# Recognition of an archease domain by a nanobody

A phenylalanine on a β-strand, flanked by a helical leucine and a loop, is the only aromatic residue in this site on an archease domain-containing protein from Chloroflexota. The binder is a nanobody of 113 residues, and both chains are numbered sequentially, without an antibody numbering scheme. All structures and binding effects described here are computed, not measured.

Target sequence: MVRPPAFEELDHTADLALLIRGATLPELFVNAARAMFAQMTDQEPGQPAVKRRVRVTGIDVESLLVAWLNELLFLSETKREVYSGFQIHSLSARELRATVKGGPSAELDLLIKSATFHNLTVEAGPEGFQATVVLDV

Starting nanobody: EVQLVESGGGVVQPGGSLRLSCVASRIISNLYFAAWYRQTPGNQRDWLATILLDSRISYADSVKGRFTVSRDNAKNTVYLQMNSLRPEDTALYYCRDLVNDYWGQGTLVTVSS

Predicted starting complex, target first:
């Protein structure tokens, strides 16, 4: 009689996919950031309130979007903050400048390791833009 | 004071061609991301095309293969080349800045025999 193994590794995903929409490109980026932090916590940022200036670069819209989200994750982790306000000041083909607002984080509901390029395409159409962003959790 | 100015509209016979221009004023930052729309009286604006990069252009099915978008960053200008024009292409044509959400006043294209 052949004994089954004590464990089997099942195929599982630690990914979270978010469909993001925006009528303009800045709105798409703001909505992506808002959606990402909404997954991490349902609590408002703590006190004292903070503002952080953010600058990222990229070679196309998709790389800018990934750089944007990953910079926010880096700031959130290193400062122990969560952000709920986002203002894009400029957005070009290669650079984004923004101010984000937030505060100290409470315990997070979900830890996000990174935003990924997995099947990422910013699509344009009648309603503006959409993209599915896959987050590594 | 912020303006996008469309030009190049006019009257053309079916099968003809026109090139539209959209120029951003100095006060507007560069037109990095732009779209073209058209509108007939009594209808909503129809999306035609969006340019993200010189090689990254999306087209509505109704104009794909006949219309081409291009950009000249030195002139802060986006173009719409319209070929094989049909009577149903008669409309007021608008450009839109997709970063700042500005619209031009439009340029009229009439396709009539």
């Amino acid at each position: 009689m052949v004994r089954p193994p004590a464990f089997e590794e099942l195929d599982h995903t630690a990914d979270l996919a978010l469909l993001i929409r925006g009528a303009t490109l800045p709105e798409l980026f703001v909505n992506a950031a808002r959606a990402m932090f909404a997954q991490m916590t349902d609590q408002e940022p703590g006190q004292p309130a903070v503002k952080r200036r953010v600058r990222v670069t990229g070679i196309d819209v998709e790389s800018l979007l990934v750089a944007w989200l990953n910079e926010l994750l880096f700031l959130s982790e290193t400062k122990r903050e969560v952000y709920s306000g986002f203002q894009i000041h400029s957005l070009s083909a290669r650079e984004l400048r923004a101010t984000v607002k937030g505060g100290p984080s409470a315990e997070l509901d979900l830890l996000i390791k990174s935003a990924t390029f997995h099947n990422l395409t910013v699509e344009a159409g009648p309603e503006g833009f959409q993209a599915t962003v896959v987050l590594d959790v | 004071e912020v303006q996008l100015v469309e030009s190049g509209g006019g009257v053309v016979q079916p099968g003809g061609s026109l090139r539209l221009s959209c120029v951003a004023s100095r006060i507007i930052s560069n037109l990095y991301f732009a779209a073209w729309y058209r509108q007939t009286p009594g209808n909503q604006r129809d999306w035609l095309a969006t340019i993200l990069l010189d090689s990254r252009i999306s087209y509505a099915d109704s104009v794909k293969g006949r219309f081409t978008v291009s950009r000249d960053n030195a002139k802060n200008t986006v173009y719409l080349q319209m070929n094989s024009l049909r009577p149903e292409d008669t409309a007021l044509y608008y450009c839109r800045d997709l970063v700042n959400d500005y619209w031009g006043q439009g340029t009229l294209v009439t396709v009539s025999s």

Initially, the nanobody's Thr50, Leu52 and Leu98 surround that phenylalanine, target Phe129. Framework residue Trp47 lies along target Ala124, Gly125 and Pro126, while Arg56 forms a salt bridge with target Glu62. Each variant is made from and compared with the parent, the best design up to that point. Mutations always refer to the nanobody.

1. L98M changes a CDR3 leucine that rests on target Phe129 and shares a main-chain hydrogen bond with target Leu25. The predicted effect is stronger binding, and the variant becomes the parent. Methionine preserves both interactions, and neighboring Val99 now reaches target Pro26. A flexible, unbranched side chain may let the loop settle more comfortably.

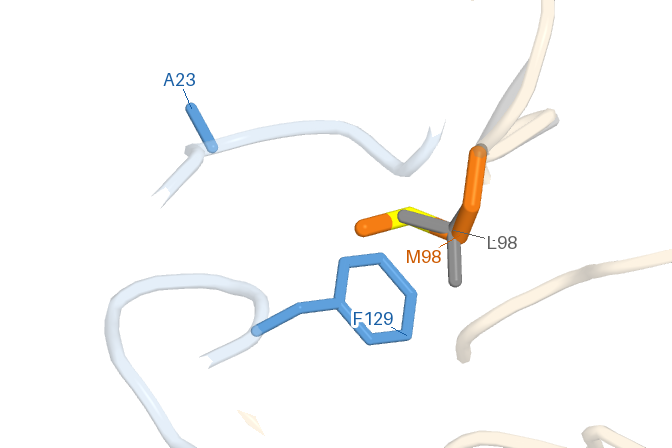
L98M beside target Ala23 and Phe129, with the old side chain in gray, the new one in orange and target residues in blue. Dashes in these pictures mark polar contacts in a single prediction; the text follows the consensus of the predictions, so the two can differ.

2. F33L removes a CDR1 ring that lies against target Leu25, Ser92 and Ala93. The prediction is that it greatly weakens binding, so the parent stands. Leucine touches Leu25 and Phe129 but leaves the Ser92–Ala93 loop. Nanobody Leu53 gains hydrophobic contacts, yet Asp54 approaches the like-charged target Glu62, and Arg56 loses its hydrogen bond to the backbone of target Val122. The smaller side chain seems to let the nanobody shift unfavorably.

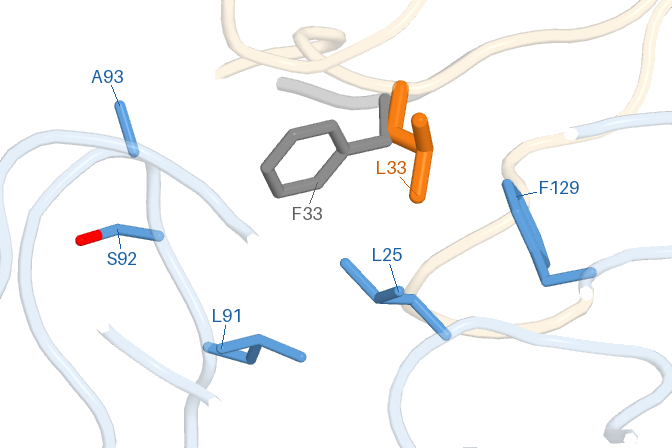
F33L with target Leu25, Leu91, Ser92, Ala93 and Phe129.

3. F33L/T50M/L52H/V99L combines that mutation with changes to CDR2 residues Thr50 and Leu52, both touching target Phe129, and to Val99, on target Pro26. In their presence, predicted binding appears greatly diminished, and the variant is dropped. No reliable bound arrangement emerges. F33L is already harmful alone, and the contributions of the others cannot be separated.

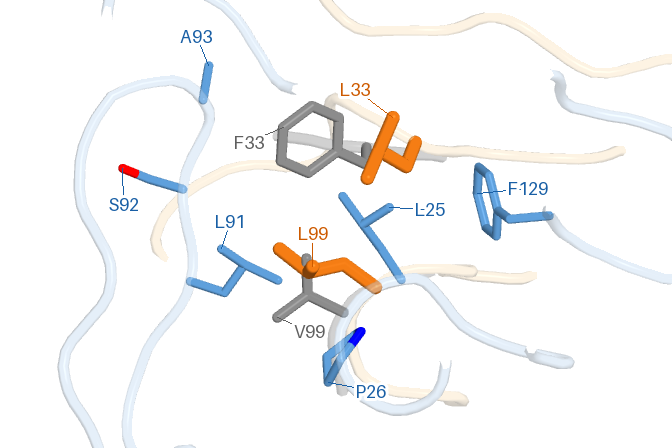
F33L and V99L amid target Leu25, Pro26, Leu91, Ser92, Ala93 and Phe129.

4. Y32L/F33G/T50Y/R56W replaces Tyr32, which touches target Ser92, together with the Phe33 ring, Thr50 beside Phe129 and the salt-bridging Arg56. The computed outcome for target engagement is a large loss, leaving the parent in place. The nanobody's position is again uncertain. Removing a ring and an ion pair while adding bulk to CDR2 could each contribute.

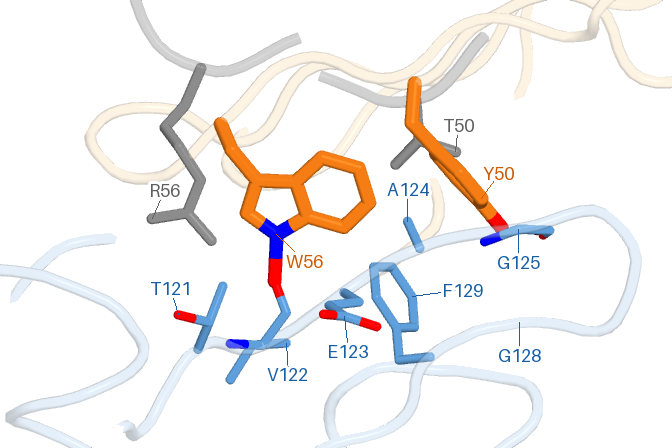
T50Y and R56W near target Thr121 through Gly125, Gly128 and Phe129.

5. M98Y puts an aromatic ring in place of the methionine on target Phe129. The predicted verdict is strongly destabilizing for binding, and methionine stays. Tyrosine keeps the main-chain bond and touches target Gly128 as well as Phe129, but the Arg56–Val122 hydrogen bond and the Val99–Pro26 contact disappear. The rigid ring probably makes room for itself at the expense of other interactions.

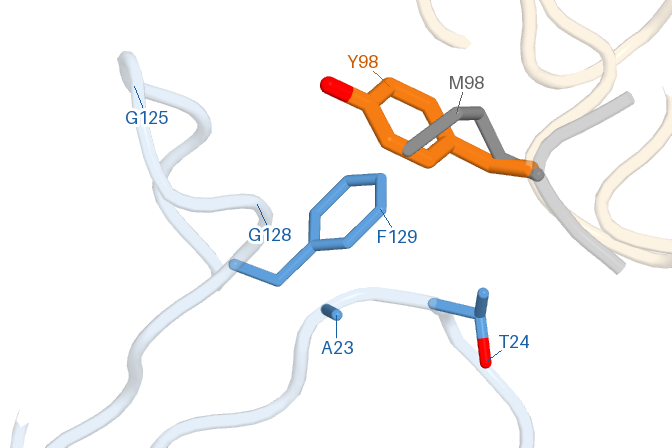
M98Y with target Ala23, Thr24, Gly125, Gly128 and Phe129.

6. M98V gives the same Phe129-facing position a short, β-branched side chain. The expected effect is much weaker binding, so it is not retained. Valine keeps the same partners, which leaves the loss unexplained by contacts alone. Taken with leucine and tyrosine, it suggests that this position rewards reach combined with flexibility.

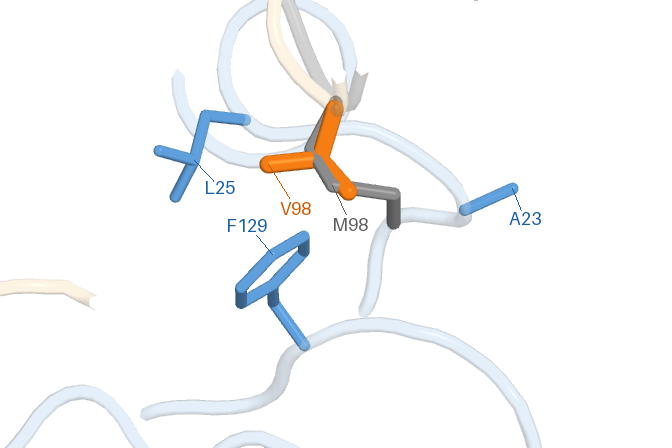
M98V beside target Ala23, Leu25 and Phe129.

7. S58E lengthens and charges a CDR2 serine that touches target Ala124. The prediction is that it leaves binding about the same, and the parent keeps serine. Glutamate hydrogen-bonds to the Ala124 backbone and contacts target Glu123. The nearby like charge may cancel the benefit of the new bond.

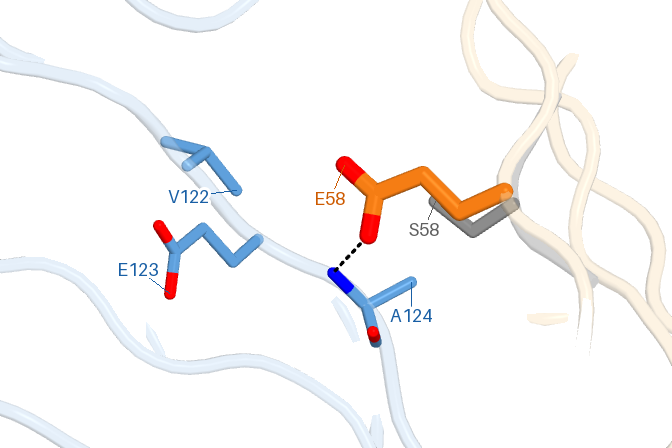
S58E alongside target Val122, Glu123 and Ala124.

8. Y32W enlarges the CDR1 aromatic residue that rests on target Ser92. With tryptophan present, modelled binding appears sharply diminished, and the variant is set aside. The indole spreads across target Leu25, Val61, Leu64 and Leu91 through Ala93. Nanobody Phe33 trades Ala93 for Val61 and Phe129, while Thr50 and Leu52 both lose Phe129. Extensive new packing apparently fails to compensate for displacing CDR2.

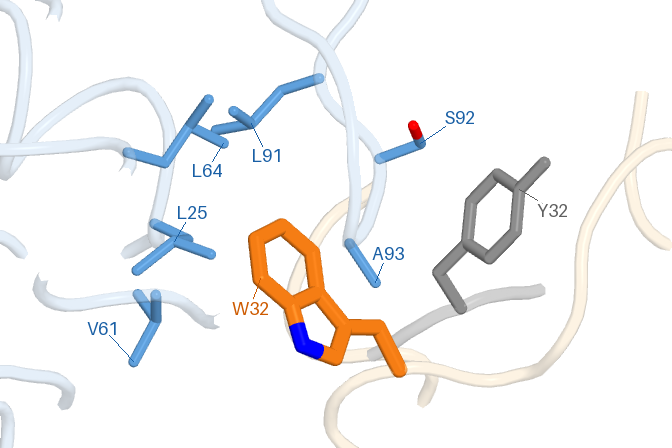
Y32W among target Leu25, Val61, Leu64, Leu91, Ser92 and Ala93.

9. V99L adds a carbon to the CDR3 valine on target Pro26. The computed outcome is a large loss of engagement, so valine remains. Leucine still touches Pro26, and nanobody Phe33 loses target Ala93. That small difference hardly explains the result, although the space may suit only a compact residue.

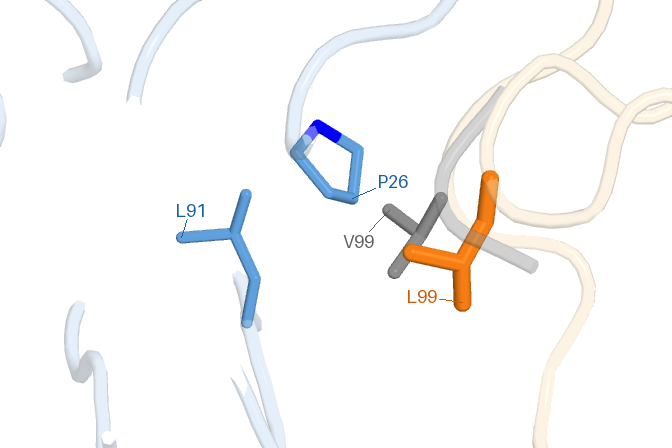
V99L with target Pro26 and Leu91.

10. Y32D exchanges the ring on target Ser92 for a short acidic group. The predicted verdict is stabilizing for binding, and this variant becomes the parent. Aspartate lies against target Ala93 and hydrogen-bonds to its backbone, while nanobody Val99 gains target Leu91. Carboxylates readily accept bonds from backbone amides, and the contrast with tryptophan suggests that a small polar partner suits this loop.

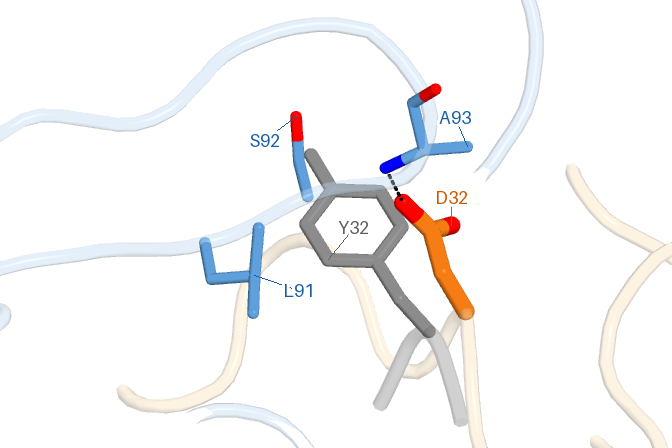
Y32D next to target Leu91, Ser92 and Ala93.

11. S58R introduces a positive charge at the serine on target Ala124. The predicted effect is weaker binding, and the parent is unchanged. Arginine forms a salt bridge with target Glu123, but nanobody Asp32 loses its packing against Ala93. An exposed ion pair may barely repay the cost of desolvating and ordering a long side chain. Neither charge improves on serine.

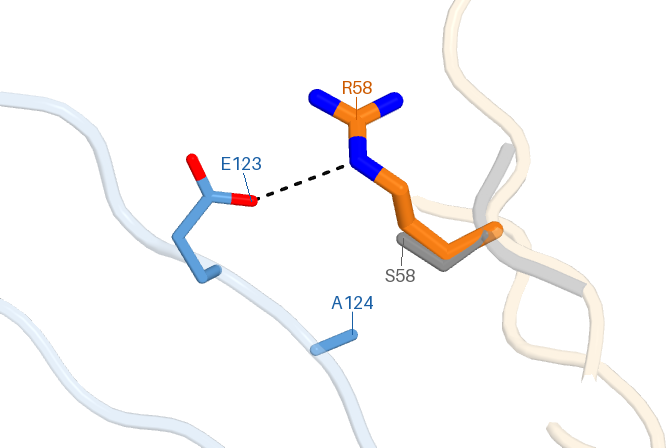
S58R with target Glu123 and Ala124.

12. F33Y/R96Y/V99F/D101P adds a hydroxyl to the ring on target Leu25, Ser92 and Ala93, and remodels CDR3. There, Arg96 grazes target Ala23 and Thr24, Val99 touches Pro26 and Leu91, and Asp101 rests on Thr24. The set is predicted to weaken binding greatly and is discarded. The complex cannot be placed with confidence. Crowding at position 99 or a proline-distorted loop is plausible, but no single mutation can be blamed.

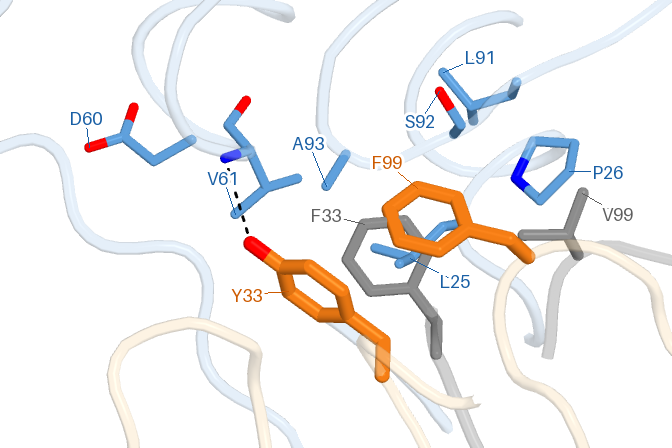
F33Y and V99F near target Leu25, Pro26, Asp60, Val61 and Leu91 through Ala93.

13. F33Y/L52F/L53A/S55D joins the same ring substitution to mutations in CDR2, where Leu52 touches target Phe129, Leu53 brushes Asp60 and Ser55 has no lasting partner. In their presence, predicted binding appears enhanced, and all four pass into the new parent. Tyr33 lies on target Leu25 and Val61, Ala53 meets Ala93, and Asp55 remains unengaged. Phe52 spans target Val61, Val122, Glu123, Ala124 and Phe129. Fuller coverage of this largely nonpolar patch is a reasonable explanation, though the credit belongs to the set.

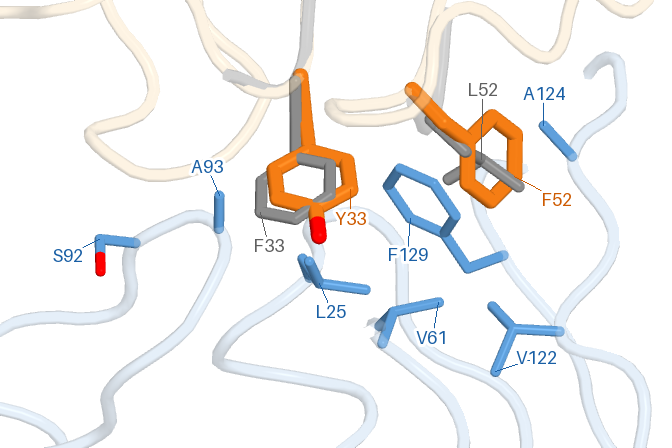
F33Y and L52F with target Leu25, Val61, Ser92, Ala93, Val122, Ala124 and Phe129.

14. D101N neutralizes the CDR3 aspartate on target Thr24. The computed outcome is essentially no change in engagement, and aspartate is kept. Asparagine makes the same contact, suggesting that the charge matters little here.

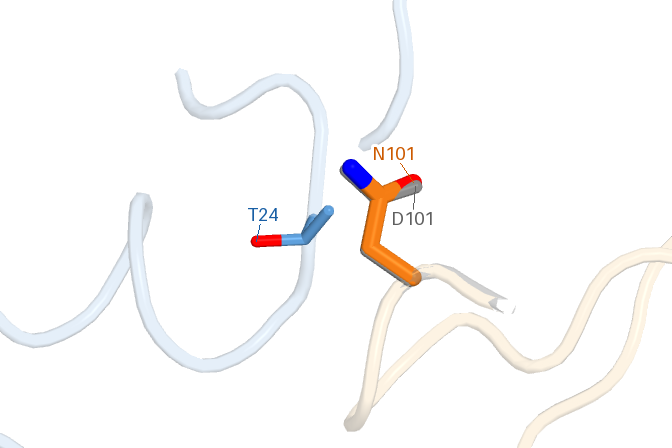
D101N beside target Thr24.

15. T50E places a carboxylate where threonine touches target Ala124 and Phe129. The predicted verdict is strongly destabilizing for binding, so the parent stands. No dependable model of the complex results. Burying a charge against nonpolar residues would be costly, and size may also matter, since the variants containing methionine or tyrosine here likewise lose a defined orientation.

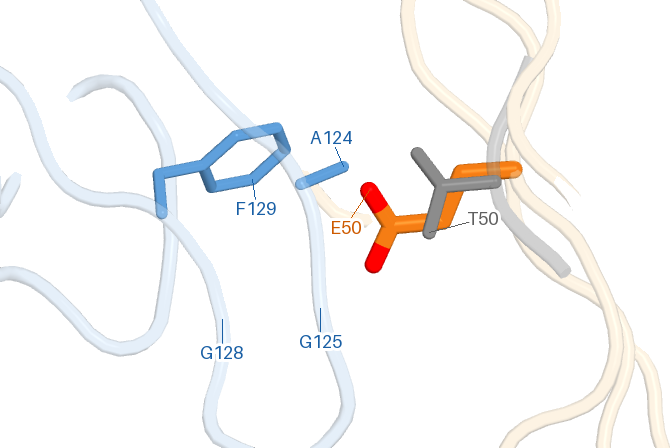
T50E near target Ala124, Gly125, Gly128 and Phe129.

The best design is variant 13, which carries Y32D/F33Y/L52F/L53A/S55D/L98M. It is predicted to bind far better than the starting nanobody, with a confidently modelled interface.

Final nanobody: EVQLVESGGGVVQPGGSLRLSCVASRIISNLDYAAWYRQTPGNQRDWLATIFADDRISYADSVKGRFTVSRDNAKNTVYLQMNSLRPEDTALYYCRDMVNDYWGQGTLVTVSS

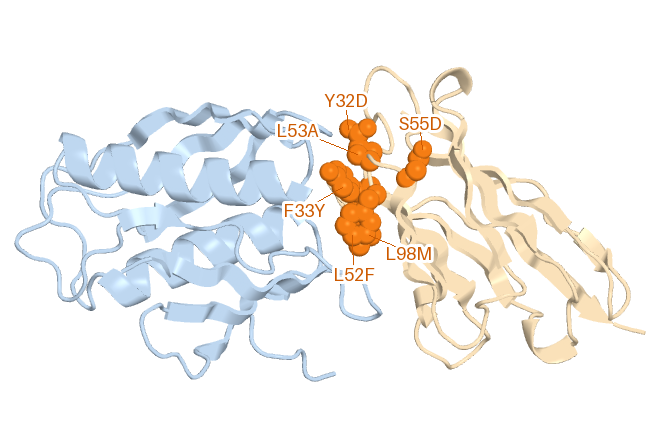
The final complex, with the target in pale blue, the nanobody in pale orange and side chains that differ from the start as orange spheres.

For this target, the predictions favor a closely fitted, mostly hydrophobic surface over Phe129, Leu25 and Val61. On the nanobody, this means flexible methionine at 98, small uncharged threonine at 50, compact valine at 99 and an aromatic ring at 33. Phenylalanine at 52 and alanine at 53 are supported only as part of a set. Polar anchors complete the fit: Asp32 bonds to the backbone of target Ala93, residue 98 to that of Leu25, and Arg56 engages both Glu62 and Val122. Trp47, never varied, covers the Ala124–Pro126 loop. Position 101 accepts aspartate or asparagine, and position 58 gains nothing from a charge.

The predictions argue against tryptophan at 32, leucine at 33 or 99, tyrosine or valine at 98, glutamate at 50 and arginine at 58. Above all, they disfavor added contacts that come at the cost of the existing fit around the target's Phe129.